Target, the POLO box domain of serine/threonine-protein kinase PLK4 from Nematostella vectensis: HVCKMAFVDGVGWSSQLTTGEVWIQYTDGSQIIFHAAAAAIKFTDSTGNVTRYGYADRLPSVIKEKLSHLPAVIKTLAT

Starting nanobody, numbered sequentially along the chain: EVQLLESGGGEVQPGGSLRLSCAASGFTSSDDPMSWYRQAPGKQREWVSVILPGDRTHYAESVKGRFTISRDNAKNTLYLQMSSLRAEDTAVYYCAKYVFVGSTARTYWGQGTLVTVKP

All structures and binding outcomes below were predicted computationally, and none came from an assay.

## Candidate 1

P53V+F100N was predicted to impair binding severely relative to the starting design, which served as the first reference. In CDR2, valine kept the proline's contact with target M5. In CDR3, F100 had packed against target L17 and W23, which asparagine hardly reached. Losing that nonpolar packing was a plausible cause, although the mutations were not separated.

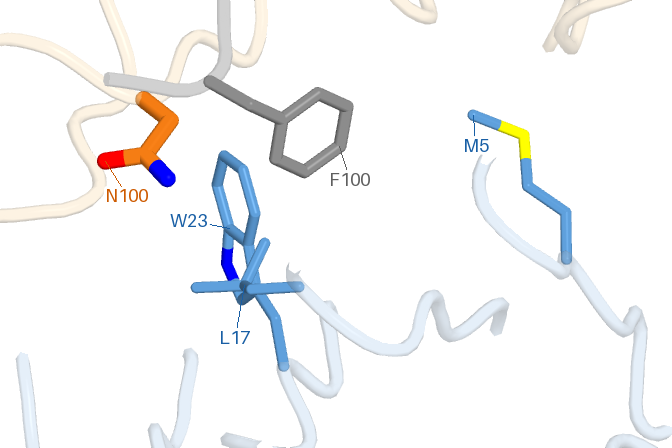
F100N beside target M5, L17 and W23, with the old side chain gray, the new one orange and target residues blue. Throughout, dashed lines are the polar contacts of just the one model drawn; the text counts only contacts that most of the models share.

## Candidate 2

R56A+S103Y left computed binding essentially unchanged and was not kept. Alanine removed a CDR2 hydrogen bond to the backbone of target M5, while the CDR3 tyrosine rested against target T19 and E21, which serine had only brushed. The effects may have cancelled, or both may have been small.

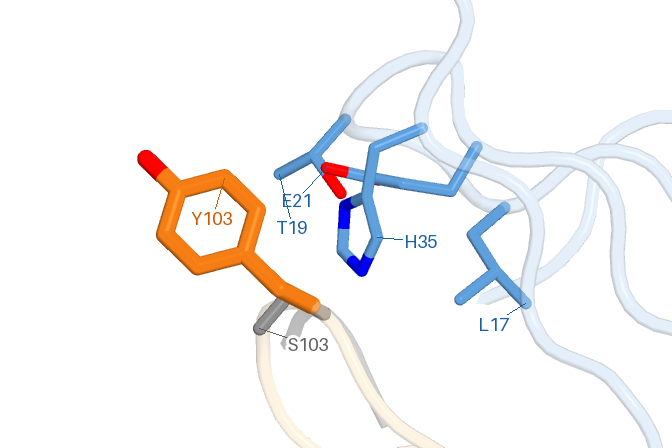
S103Y near target L17, T19, E21 and H35.

## Candidate 3

With H58G, computed binding went down sharply. The CDR2 histidine had lain against target F7, and without it the nanobody could not be placed reliably. Lost ring packing or a more flexible backbone could have been responsible.

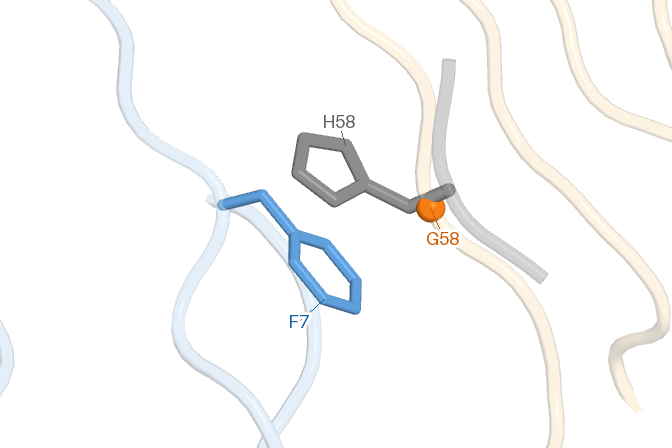
H58G next to target F7.

## Candidate 4

S103R+A105F was predicted to be slightly helpful and became the reference. In CDR3, arginine replaced the serine's glancing contacts with packing on target T19 and a salt bridge to E21. Phenylalanine kept the alanine's contact with target W23 and also reached V2, while binder F100 lost its contact with that tryptophan. Either the charge pair or the larger nonpolar surface could have supplied the gain.

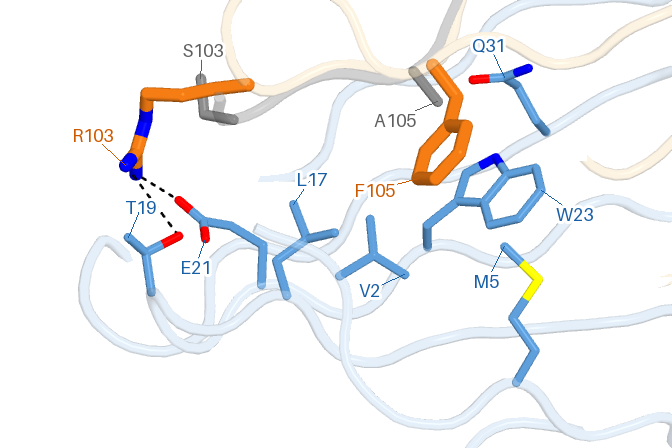
S103R+A105F with target residues including V2, T19, E21 and W23.

## Candidate 5

R103D was expected to give a slightly stronger binder and was carried forward. Aspartate gave up the packing on target T19 and the salt bridge to E21, and only grazed target I33. The contacts did not explain the gain, but the salt bridge appeared dispensable.

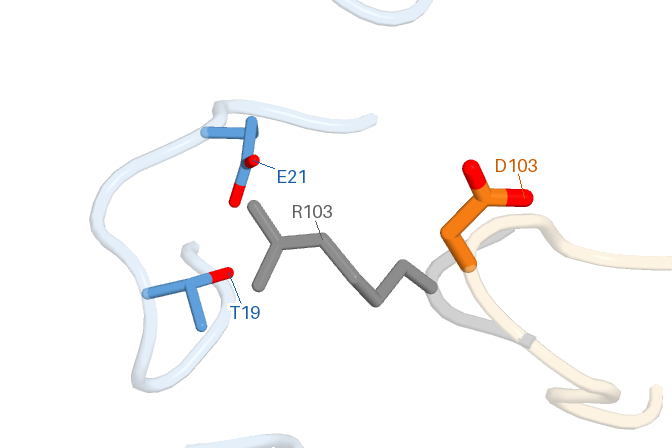
R103D beside target T19 and E21.

## Candidate 6

D103R+T104S was computed to be neutral, so the reference kept D103. Arginine restored the salt bridge to target E21, again without evident benefit. At CDR3 position 104, serine preserved the threonine's hydrogen bond to target K42, consistent with both carrying a hydroxyl group.

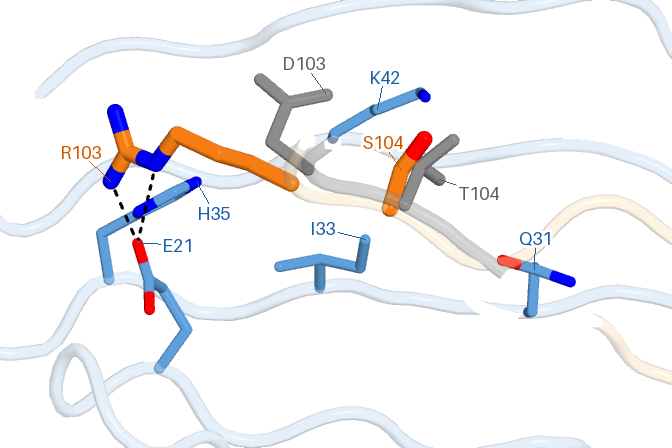
D103R+T104S with target E21, Q31, I33, H35 and K42.

## Candidate 7

H58T+F105R was predicted to be very harmful, and no reliable binding mode emerged. The mutations removed two rings, the histidine against target F7 and the phenylalanine against target V2, M5 and W23. A short threonine and a charged arginine could each have suited these largely nonpolar surfaces poorly.

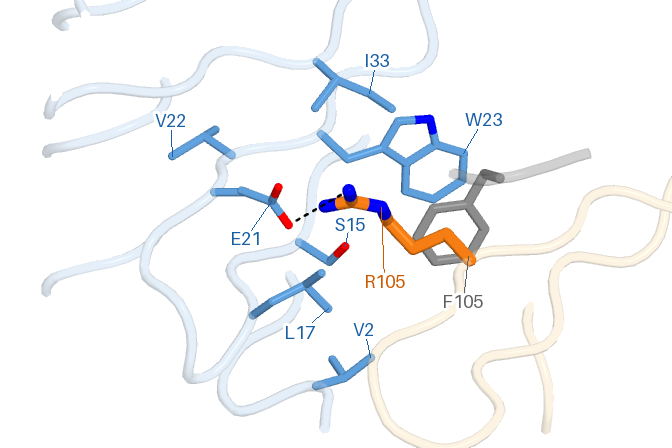
F105R amid target residues including V2, L17, W23 and I33.

## Candidate 8

S35F+V50Y was computed to be strongly unfavorable. Binder S35 in CDR1 had contacted target W13, and V50 in CDR2 had contacted target F7 and W13. Two aromatic replacements probably overcrowded this region, though the modelled complex was too uncertain to show it.

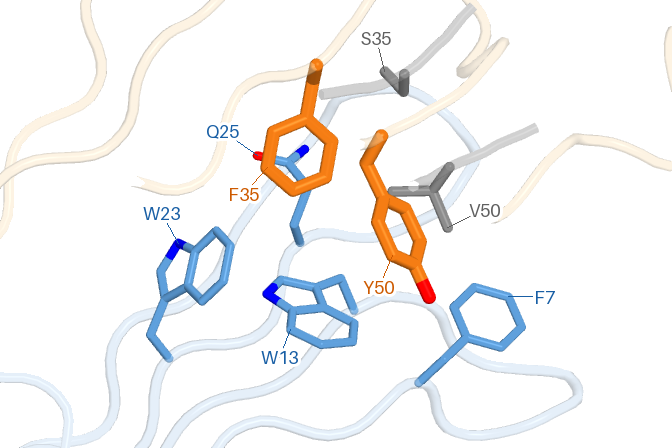
S35F+V50Y near target F7, W13, W23 and Q25.

## Candidate 9

Computed binding went down steeply with H58F+F105A. Binder F58 still met target F7, whereas A105 retained target W23 but lost V2, M5 and a backbone hydrogen bond to Q31. Framework Y37 also shifted its hydrogen bond from the backbone of target T27 to that of Y26. This pair alone could not show which mutation mattered.

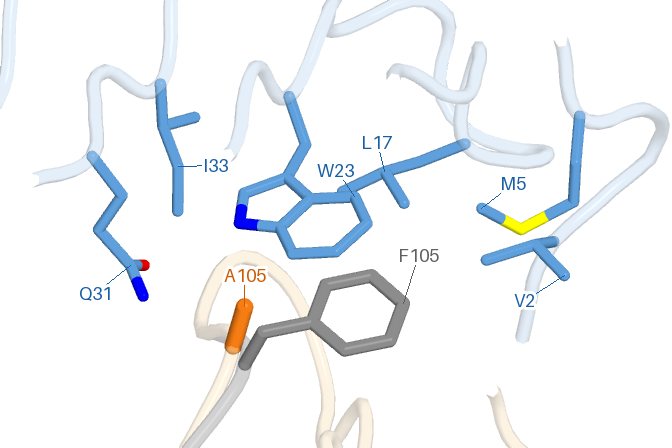
F105A with target residues including V2, M5, W23 and Q31.

## Candidate 10

T104S+F105A was predicted to be harmless but offered no gain, and the reference stood. Serine maintained the hydrogen bond to target K42. Alanine again lost target V2 and M5, but this time held both W23 and the bond to Q31. That tolerance pointed to H58F as the likelier problem in candidate 9.

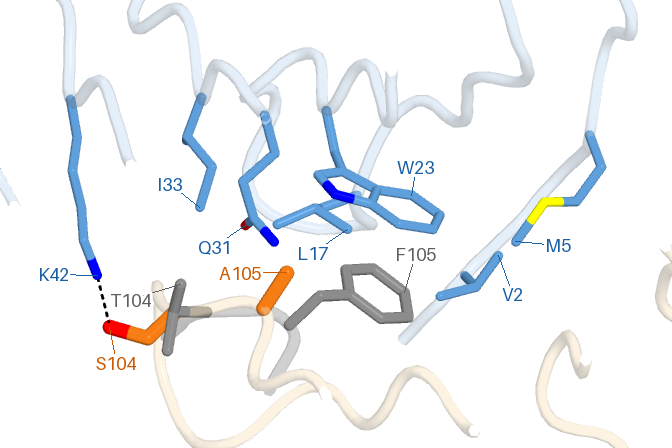
T104S+F105A near target residues including M5, W23, Q31 and K42.

## Candidate 11

The H58F+T104F variant was expected to be a much weaker binder. F58 preserved the contact with target F7, but F104 lost the hydrogen bond to target K42 and made only marginal contact there and at I33. Either mutation could have contributed, although a second large loss involving H58F suggested that an aromatic ring alone could not replace the histidine.

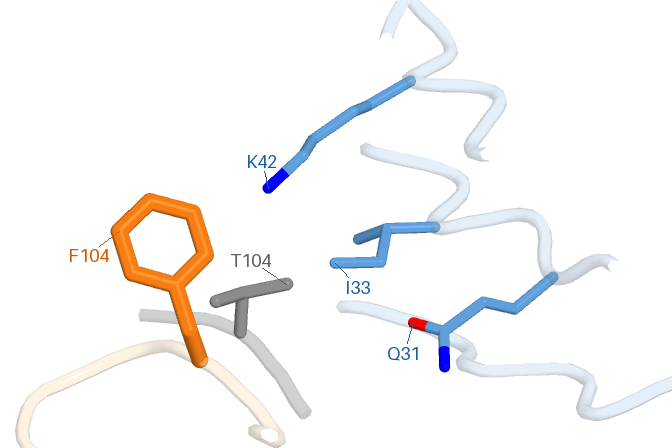
T104F beside target Q31, I33 and K42.

## Candidate 12

D103M made no appreciable difference to computed binding and was not adopted. Like aspartate, methionine only skimmed target I33, adding a faint contact with T19. Position 103 appeared to be a permissive site at the edge of the interface.

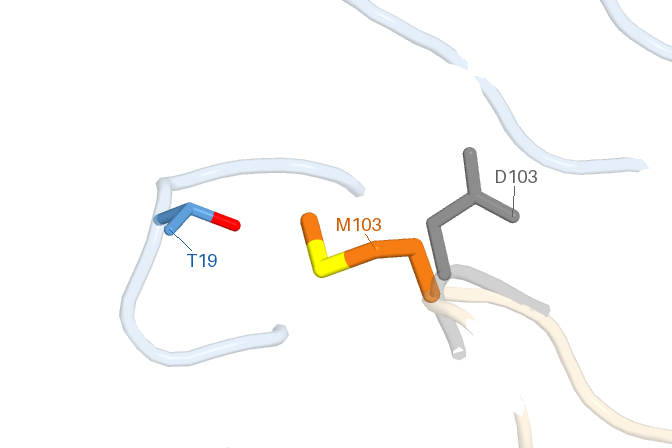
D103M next to target T19.

## Candidate 13

F100I+D103L was predicted to impair binding. Binder F100 had covered target H1, V2 and L17, of which isoleucine retained only V2. Leucine, like the tolerated methionine, scarcely reached target T19 and I33, making position 100 the more probable source of the loss.

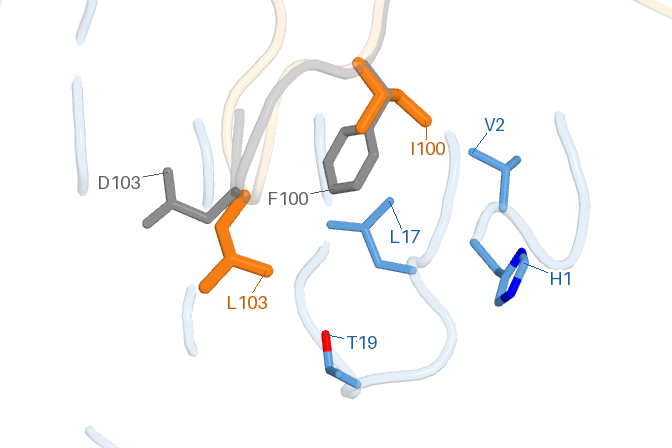
F100I+D103L with target H1, V2, L17 and T19.

## Candidate 14

S35L+D103L was computed to be highly unfavorable and yielded no dependable complex. Binder L103 had been compatible with a defined complex in candidate 13, so suspicion fell on S35L. As in candidate 8, a larger side chain may not have fitted where serine met target W13.

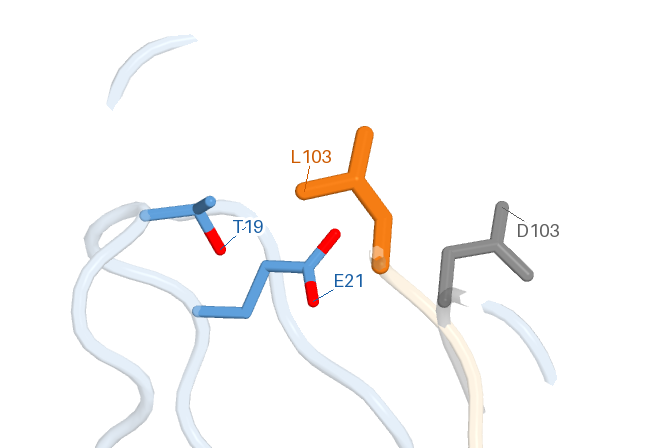
D103L near target T19 and E21.

## Candidate 15

With D55G+F105Q, computed binding went down. CDR2 position 55 had no persistent target contact before or after. Glutamine still contacted target W23 and hydrogen-bonded to Q31, but lost V2 and M5. Because alanine had shed the same contacts harmlessly in candidate 10, the glutamine's polarity or glycine-induced loop flexibility seemed a better explanation.

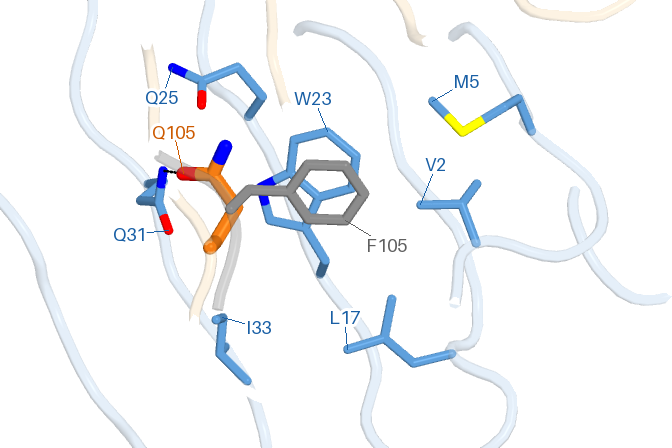
F105Q among target residues including V2, M5, W23 and Q31.

## Candidate 16

F100K+D103R was predicted to improve binding and became the reference. Lysine kept the contact with target L17 while releasing H1 and V2. Arginine, unlike aspartate, packed against target T19 and E21 and formed the salt bridge.

This design differed from candidate 4 only by F100K, which identified lysine as the likely source of the gain. Its long aliphatic stem may have suited target L17, which N100 and I100 had failed to engage, and its charge may have complemented the region around target E21. No salt bridge from the lysine was seen, however.

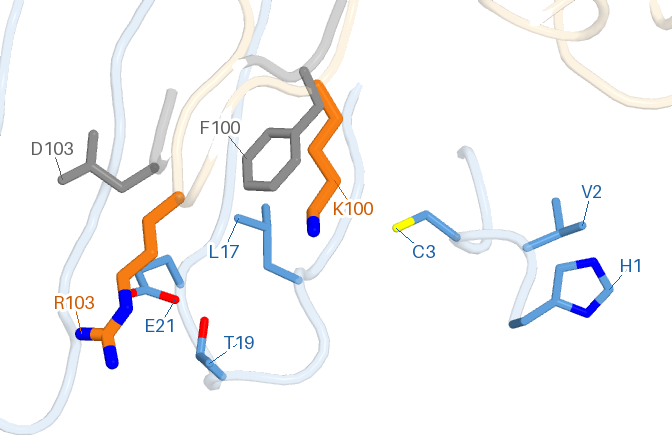
F100K+D103R with target residues including V2, L17, T19 and E21.

## Candidate 17

L52F+F105N was expected to produce a far weaker binder. The nanobody adopted a different orientation, in which CDR2 F52 contacted target M5, W13, W23 and Q25, where leucine had met only W13. Binder N105 left target M5, W23 and Q31 for A6 and the backbone of F7. The new contacts probably reflected disruption of the original fit, which either mutation could have caused.

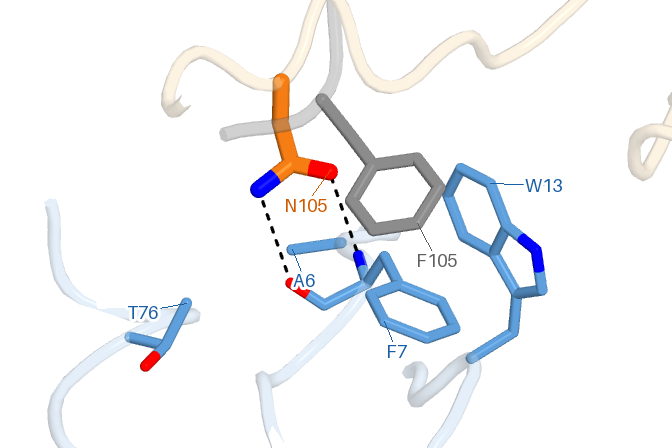
F105N near target A6, F7, W13 and T76, with the old binder superimposed on the new pose.

## Final design and interface preferences

The best design was candidate 16, which carried F100K+S103R+A105F relative to the start and was expected to be a much stronger binder than that design. Its interface was modelled with confidence.

Final sequence: EVQLLESGGGEVQPGGSLRLSCAASGFTSSDDPMSWYRQAPGKQREWVSVILPGDRTHYAESVKGRFTISRDNAKNTLYLQMSSLRAEDTAVYYCAKYVKVGRTFRTYWGQGTLVTVKP

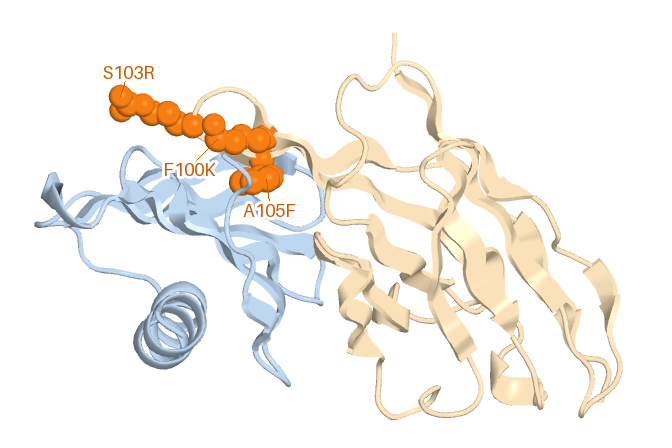
The final complex, with the target pale blue, the binder pale orange and the side chains of F100K+S103R+A105F as orange spheres.

The predictions favored preserving a close fit over the target's nonpolar patch of M5, F7, W13 and W23. Binder P33, P53 and R56 covered the methionine, while S35, W47, V50, L52, H58 and Y98 met the aromatic rings. Framework Y37 added a hydrogen bond to the backbone of target T27. Within this core, the preferred binder residues were histidine at 58, a small side chain at 35 and moderately sized aliphatic ones at 50 and 52.

In CDR3, the predictions favored lysine at 100 against target L17, at least alongside R103. Position 103 accepted either charge or methionine with little change. Threonine or serine suited 104, although the final design packed there against target I33 without the K42 hydrogen bond. Phenylalanine or alanine suited 105 against target W23.

The changes to avoid were replacing H58, enlarging 35, 50 or 52, placing asparagine or isoleucine at 100, and putting phenylalanine at 104 or a polar residue at 105. Of these, only H58G was tested alone, so the other cautions rested on paired mutations.